Designing a minibinder for IST1 homolog

The target is IST1 homolog, from rosids.

Target sequence: MSMLDSFFSKGFKAAKCKTLLKLTIPRIKLLRNRREIQIKQMRRDIAKLLETGQEATARIRVEHIIREEKMMAAQEILELFCELIAVRLPIIEAQRECPLDLKEAISSVCFAAPRCADLPELLQVQMLFVSKYGKEFVAAATELMPDCGVNRQRI

Starting binder: MKMTPEELREAVRAIIDAGDLPEFIRRAYEELLEEDDLSEEELEIIYQRAKIVARELGSKAAMEIIAR

Every structure and outcome below is a computed prediction, and none has been measured.

What is the expected affinity change for the binder's p.Glu41Leu/p.Arg49Tyr variant?

Prediction: A large decrease. Both positions lie in helix 3, where Glu41 forms a salt bridge with target Lys16, and Arg49 forms one with target Glu121 while touching Leu23 and Pro120. Neutral side chains can make neither bridge, which may explain the loss, but the variant has no reliable pose to inspect. The starting design remains the incumbent, the best so far.

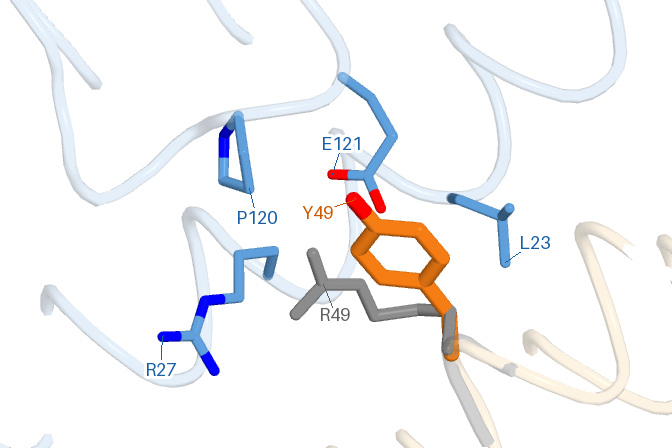
p.Arg49Tyr laid onto the earlier pose near target Leu23, Arg27, Pro120 and Glu121, with the old side chain gray, the new one orange and target residues blue. Here and below, any dashes link polar atoms that lie close in one sampled model; the text counts only contacts that most of the models share.

True or false: with p.Glu41Asp/p.Arg49Glu, the binder is no longer predicted to bind as well as the incumbent.

Prediction: True, it binds far less well. Aspartate keeps the charge at position 41 but has less reach toward target Lys16, while Glu49 would put an acid near target Glu121. Either could hurt, and the binder cannot be placed with confidence.

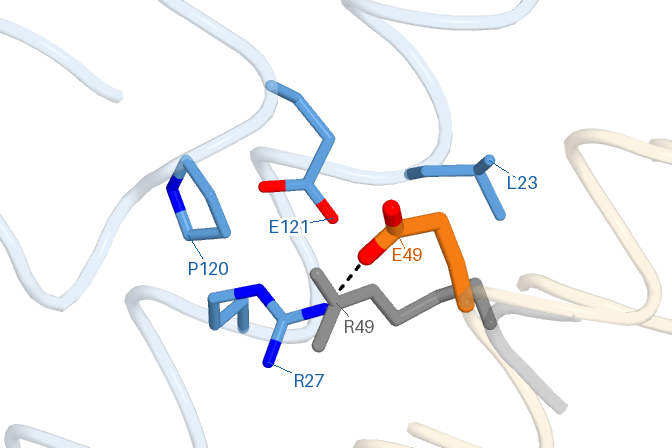
p.Arg49Glu beside target Leu23, Arg27, Pro120 and Glu121.

Consider p.Ile45Leu/p.Ile52Ser. Is it expected to raise, lower or preserve binding?

Prediction: Raises it. In helix 3, Leu45 lies against target Lys16 and Leu20 just as isoleucine did, and position 52 makes no lasting contact before or after. Binder Glu56 gains packing against target Arg34. Leucine generally suits helices better than isoleucine, but the contacts do little to explain the gain. Both mutations enter the incumbent.

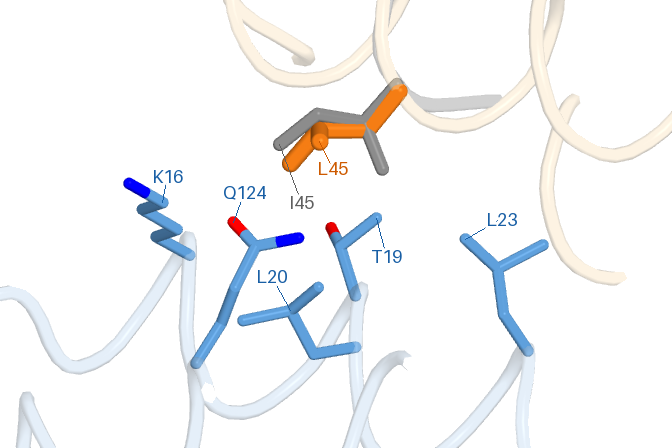
p.Ile45Leu among target Lys16, Thr19, Leu20, Leu23 and Gln124.

If you tried p.Glu42Phe/p.Leu45Met, what outcome for binding would you anticipate?

Prediction: A steep decline. Glu42, early in helix 3, touches target Ala15, Lys16 and Thr19 and hydrogen-bonds to the Lys16 backbone. Phenylalanine cannot make that bond, and flexible methionine may fit against target Leu20 less well than leucine. With no trustworthy pose, both explanations remain inferences.

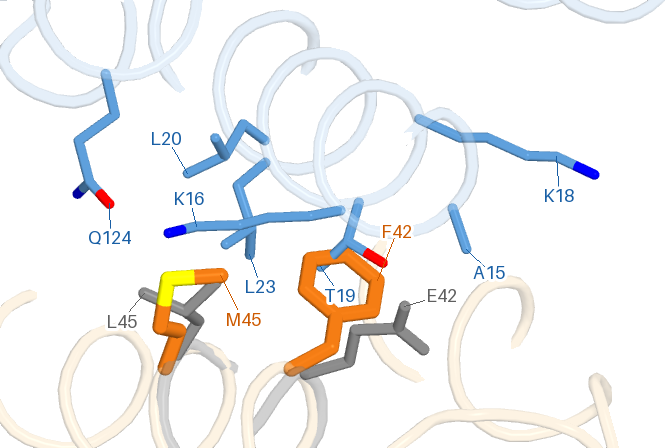
p.Glu42Phe/p.Leu45Met laid onto the earlier pose near target Ala15, Lys16, Thr19 and Leu20.

What is the expected affinity change for the p.Ile25Val/p.Leu57Phe variant?

Prediction: None to speak of. In helix 2, Ile25 only grazes target Pro26, whereas Val25 meets target Leu30. In helix 3, Phe57 extends leucine's contact with Leu30 to target Leu31 and Arg34. Binder Pro22 also reaches Leu30, but Glu56 loses its packing against Arg34. The gains and losses may cancel, and the incumbent stays.

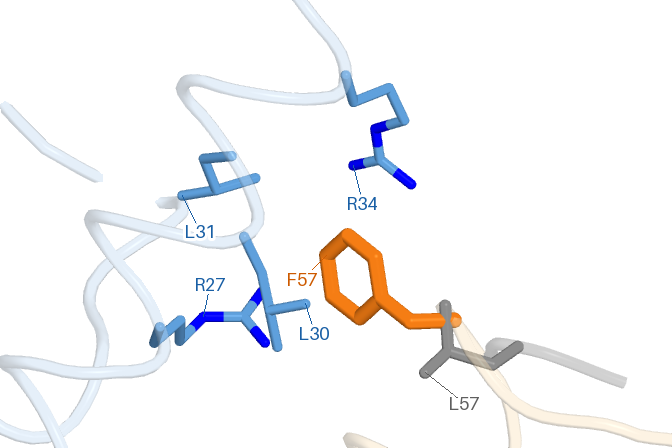
p.Leu57Phe beside target Arg27, Leu30, Leu31 and Arg34.

True or false: with p.Phe24Asn/p.Glu35Asp, predicted binding falls below the incumbent's.

Prediction: True, by a wide margin. Phe24 in helix 2 covers target Pro26, Lys29 and Leu30, but small, polar asparagine reaches only Lys29. In the loop, Asp35 keeps the salt bridge to target Lys18. Binder Ile25 and Tyr29 pick up contacts on the vacated patch, while Glu41 and Glu42 lose packing against target Lys16 and Ala15, respectively. The missing ring is the likelier cause.

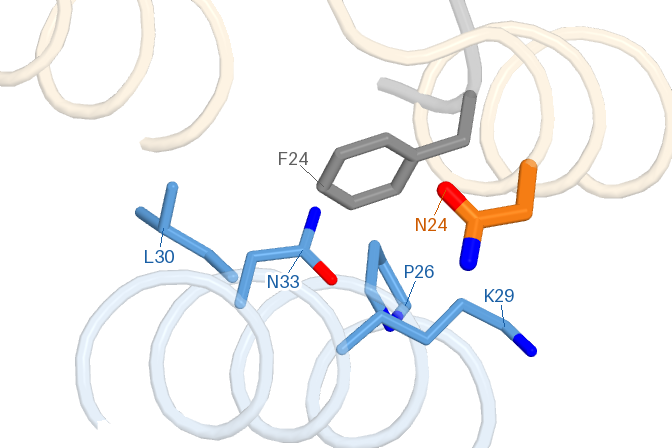
p.Phe24Asn beside target Pro26, Lys29, Leu30 and Asn33.

Consider p.Leu32Phe/p.Glu56Ser. Is it expected to raise, lower or preserve binding?

Prediction: Lowers it sharply. Leu32 in helix 2 rests against target Lys22 and Leu23, where a rigid ring might be cramped. Glu56 in helix 3 forms salt bridges with target Arg27 and Arg34, and serine offers neither that charge nor much nonpolar surface in exchange. No dependable pose emerges to test either idea.

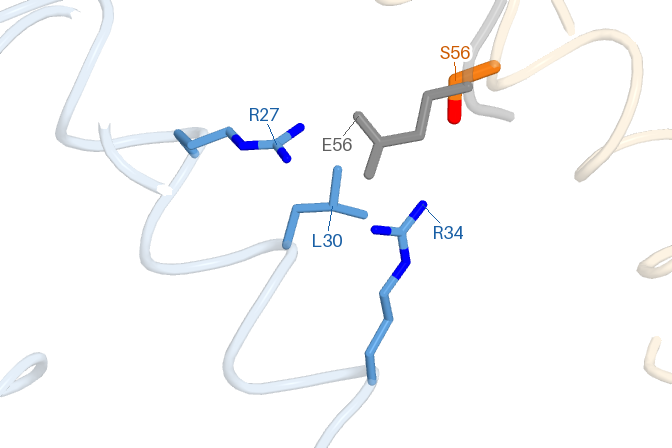
p.Glu56Ser laid onto the earlier pose near target Arg27, Leu30 and Arg34.

If you tried p.Ile25Val/p.Glu56Gln, what outcome for binding would you anticipate?

Prediction: A severe decline, with the binder's placement uncertain. Val25 was tolerated alongside Phe57, so suspicion falls on Gln56. It keeps glutamate's shape and stays polar, but lacks the charge that pairs with target Arg27 and Arg34.

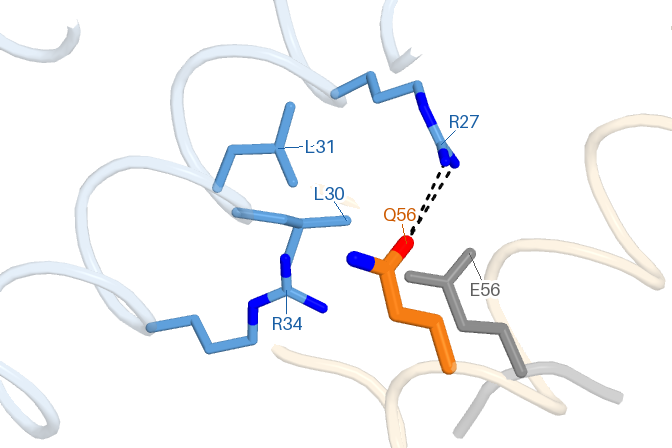
p.Glu56Gln beside target Arg27, Leu30, Leu31 and Arg34.

What is the expected affinity change for the p.Arg49Gly/p.Glu56Leu variant?

Prediction: An increase. Leu56 gives up glutamate's salt bridges but settles against target Leu30, Leu31 and Arg34, with its backbone hydrogen-bonded to Arg34. Nonpolar packing may thus replace charge pairing, a trade that serine and glutamine are poorly equipped to make.

Gly49 loses the bridge to target Glu121 and the contact with Leu23, but also removes a positive charge close to target Arg27. Binder Ser52 now hydrogen-bonds to Arg27 and Ile25 rests on target Pro26, while Glu42 leaves target Thr19. Neither mutation can be credited alone, and both join the incumbent.

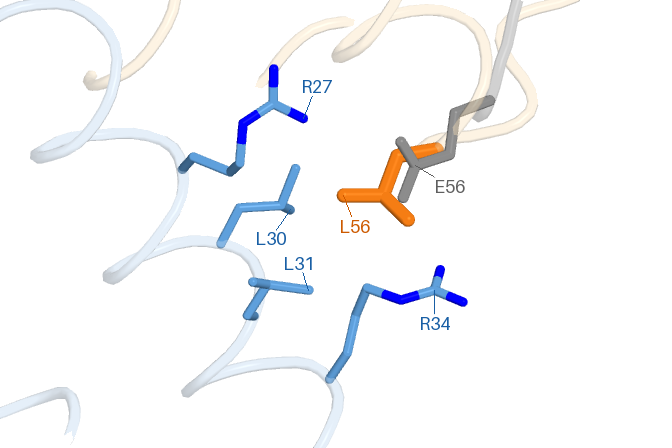
p.Glu56Leu beside target Arg27, Leu30, Leu31 and Arg34.

True or false: with p.Leu45Phe/p.Leu56His, the binder is no longer predicted to bind as well as the incumbent.

Prediction: True, it binds much less well. Phenylalanine may be too bulky for the space by target Lys16 and Leu20, and polar histidine seems a poor partner for target Leu30 and Leu31. The variant yields no convincing pose, so the two effects cannot be separated.

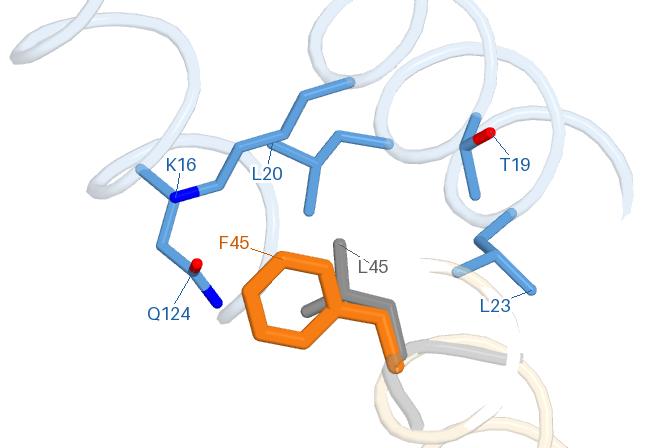
p.Leu45Phe laid onto the earlier pose near target Lys16, Thr19, Leu20, Leu23 and Gln124.

Consider p.Leu45Tyr/p.Ile65Leu. Is it expected to raise, lower or preserve binding?

Prediction: Lowers it greatly. The binder adopts a different pose, with Tyr45 against target Leu123, Gln124 and Met127 instead of Lys16 and Leu20. Position 65, in helix 4, makes no persistent contact with either side chain. This suggests that a ring at 45 does not fit the original site.

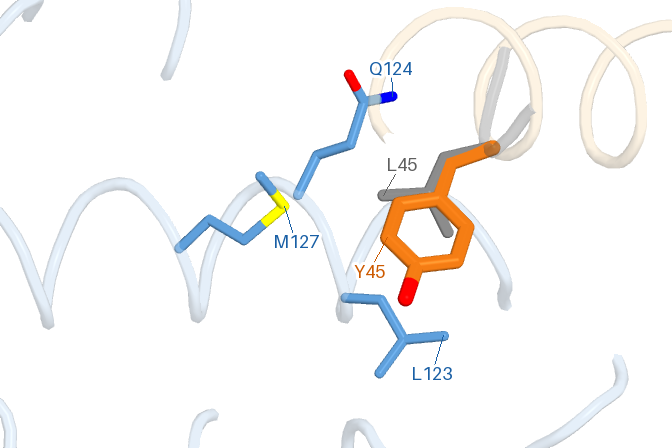
p.Leu45Tyr near target Leu123, Gln124 and Met127, with the old binder laid onto the new pose.

If you tried p.Glu41Trp/p.Val53Ile, what outcome for binding would you anticipate?

Prediction: A large decline. Trp41 still touches target Lys16 but cannot form the salt bridge, and binder Glu42 loses contact with target Ala15. Further along helix 3, Ile53 presses against target Arg27 and Leu30, which valine only brushes. That added packing apparently cannot offset the lost charge pair, or may itself crowd the interface.

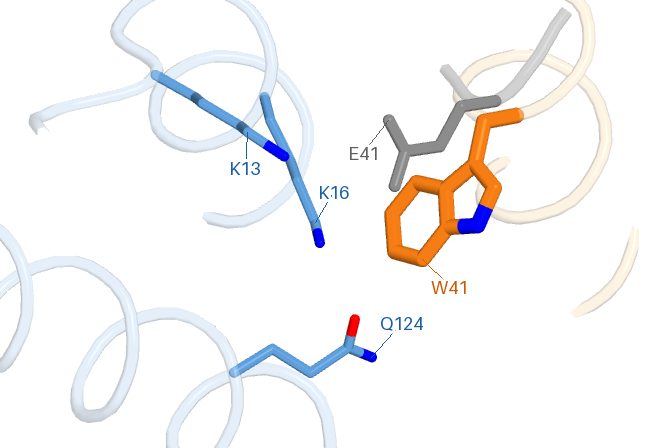
p.Glu41Trp beside target Lys13, Lys16 and Gln124.

What is the expected affinity change for the p.Glu35Ile/p.Leu45Ala variant?

Prediction: A large decrease. Isoleucine cannot keep the loop's salt bridge to target Lys18, and alanine probably leaves a gap where Leu45 meets target Lys16 and Leu20. No reliable pose shows which matters more.

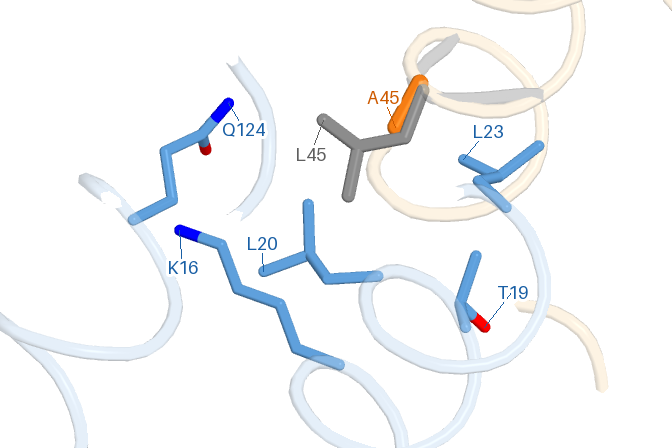
p.Leu45Ala laid onto the earlier pose near target Lys16, Thr19, Leu20, Leu23 and Gln124.

True or false: with p.Phe24Leu/p.Leu32Ala, predicted binding falls below the incumbent's.

Prediction: True, far below. Both helix 2 side chains shrink: Leu24 has no stable contact with the target, and Ala32 keeps target Leu23 but loses Lys22. The pose shifts, separating binder Ala28 from target Pro26 and binder Glu41 from target Lys16. New salt bridges, from binder Glu31 and Glu42 to target Lys22 and Lys16 respectively, apparently cannot make up for the lost packing.

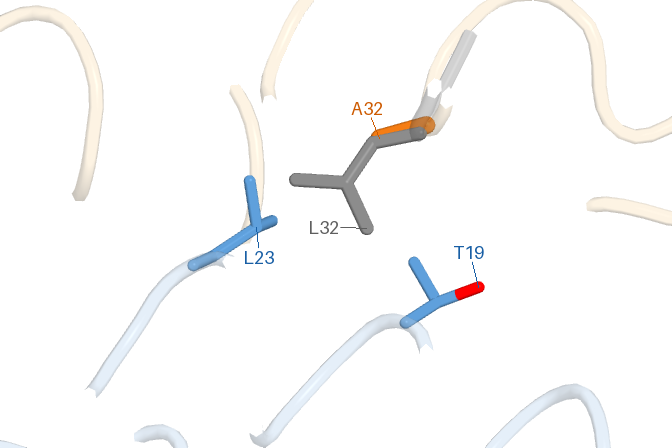
p.Leu32Ala near target Thr19 and Leu23, with the old binder laid onto the new pose.

Consider p.Leu32Met/p.Glu42Lys. Is it expected to raise, lower or preserve binding?

Prediction: Lowers it. Met32 keeps leucine's contacts with target Lys22 and Leu23. Lys42 still touches target Ala15 but loses the hydrogen bond to the Lys16 backbone, and brings positive charge to a lysine-rich surface. That makes it the more plausible cause.

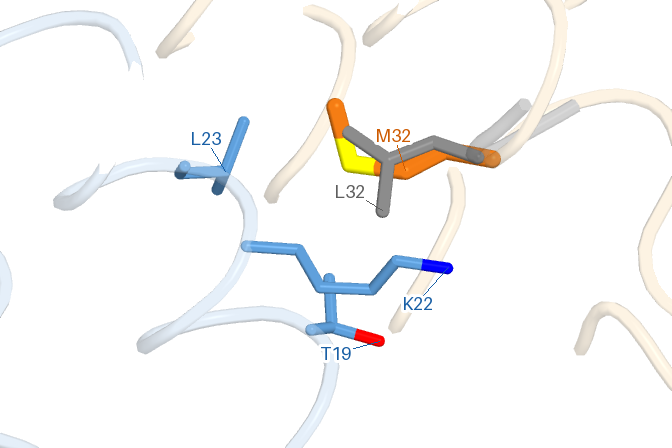
p.Leu32Met beside target Thr19, Lys22 and Leu23.

If you tried p.Phe24Ile/p.Tyr29Leu, what outcome for binding would you anticipate?

Prediction: A steep decline. Helix 2 loses the Phe24 ring over target Pro26, Lys29 and Leu30, and the Tyr29 ring against target Leu23. Smaller aliphatic side chains probably cannot cover the same surface, though the pose is too uncertain to tell.

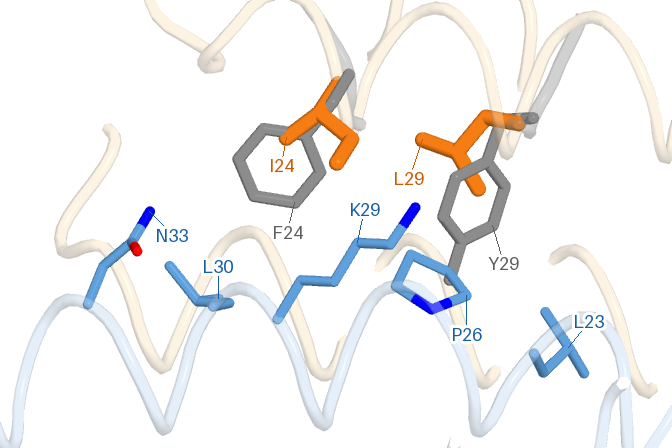
p.Phe24Ile/p.Tyr29Leu laid onto the earlier pose near target Leu23, Pro26, Lys29 and Leu30.

What is the expected affinity change for the p.Ile25Tyr/p.Glu42Met variant?

Prediction: A decrease. The pose shifts, with Tyr25 meeting target Leu23 rather than Pro26, and Met42 leaving target Ala15 and the Lys16 backbone for Met127. Binder Tyr29 gains a hydrogen bond to target Arg27, but Phe24 gives up target Lys29 and Leu30 and picks up Lys22. Added bulk at 25 or the lost hydrogen bond at 42 could drive the move.

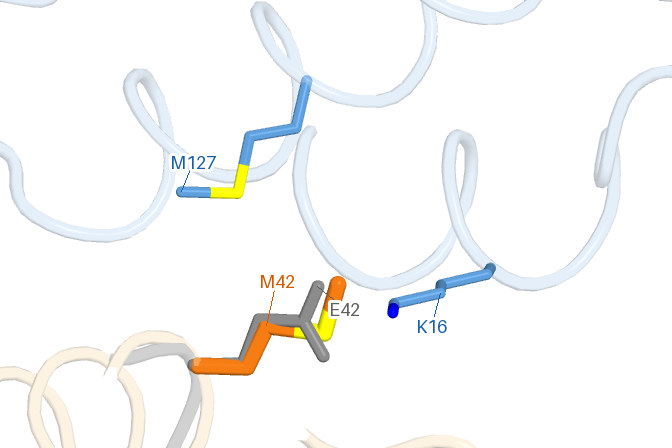
p.Glu42Met near target Lys16 and Met127, with the old binder laid onto the new pose.

The best design overall carries p.Ile45Leu/p.Arg49Gly/p.Ile52Ser/p.Glu56Leu. It is predicted to bind better than the starting design, and its interface is modelled with confidence.

Final binder: MKMTPEELREAVRAIIDAGDLPEFIRRAYEELLEEDDLSEEELELIYQGAKSVARLLGSKAAMEIIAR

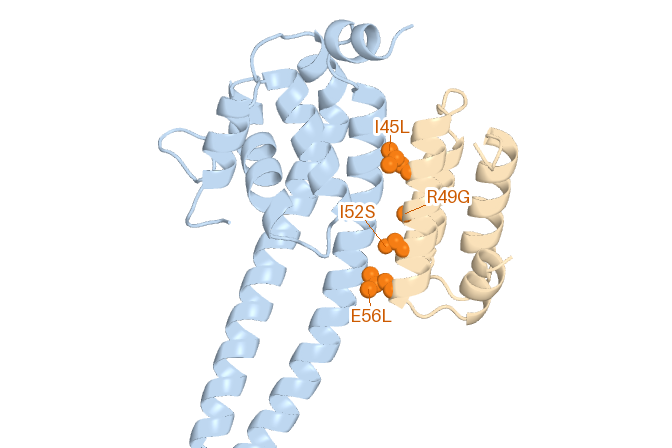
The final complex, with the target pale blue, the binder pale orange and side chains that differ from the start as orange spheres.

What does this target want from a binder?

The predictions favor nonpolar cover for the target's helical surface from Leu20 to Leu31, with acids facing the nearby lysines. Because mutations came in pairs, each preference is an inference.

In binder helix 2, the favored set is an aromatic Phe24 over target Pro26, Lys29 and Leu30, supported by Ile25 and Ala28 at Pro26 and by Tyr29 and Leu32 at Leu23. Glutamates at binder positions 35, 41 and 42 serve target Lys18, the Lys16 side chain and the Lys16 backbone, respectively. Helix 3 does best with Leu45 against target Lys16 and Leu20, Ile46 against Thr19, and leucines at 56 and 57 against Leu30. Small Gly49 and Ser52 accompany a hydrogen bond from the serine to target Arg27.

The predictions argue against shrinking Phe24, replacing Glu41 or Glu42, putting a ring or alanine at 32 or 45, and placing a neutral polar residue at 56. Extra contacts alone do not ensure better predicted binding, especially when they come with a shift in pose.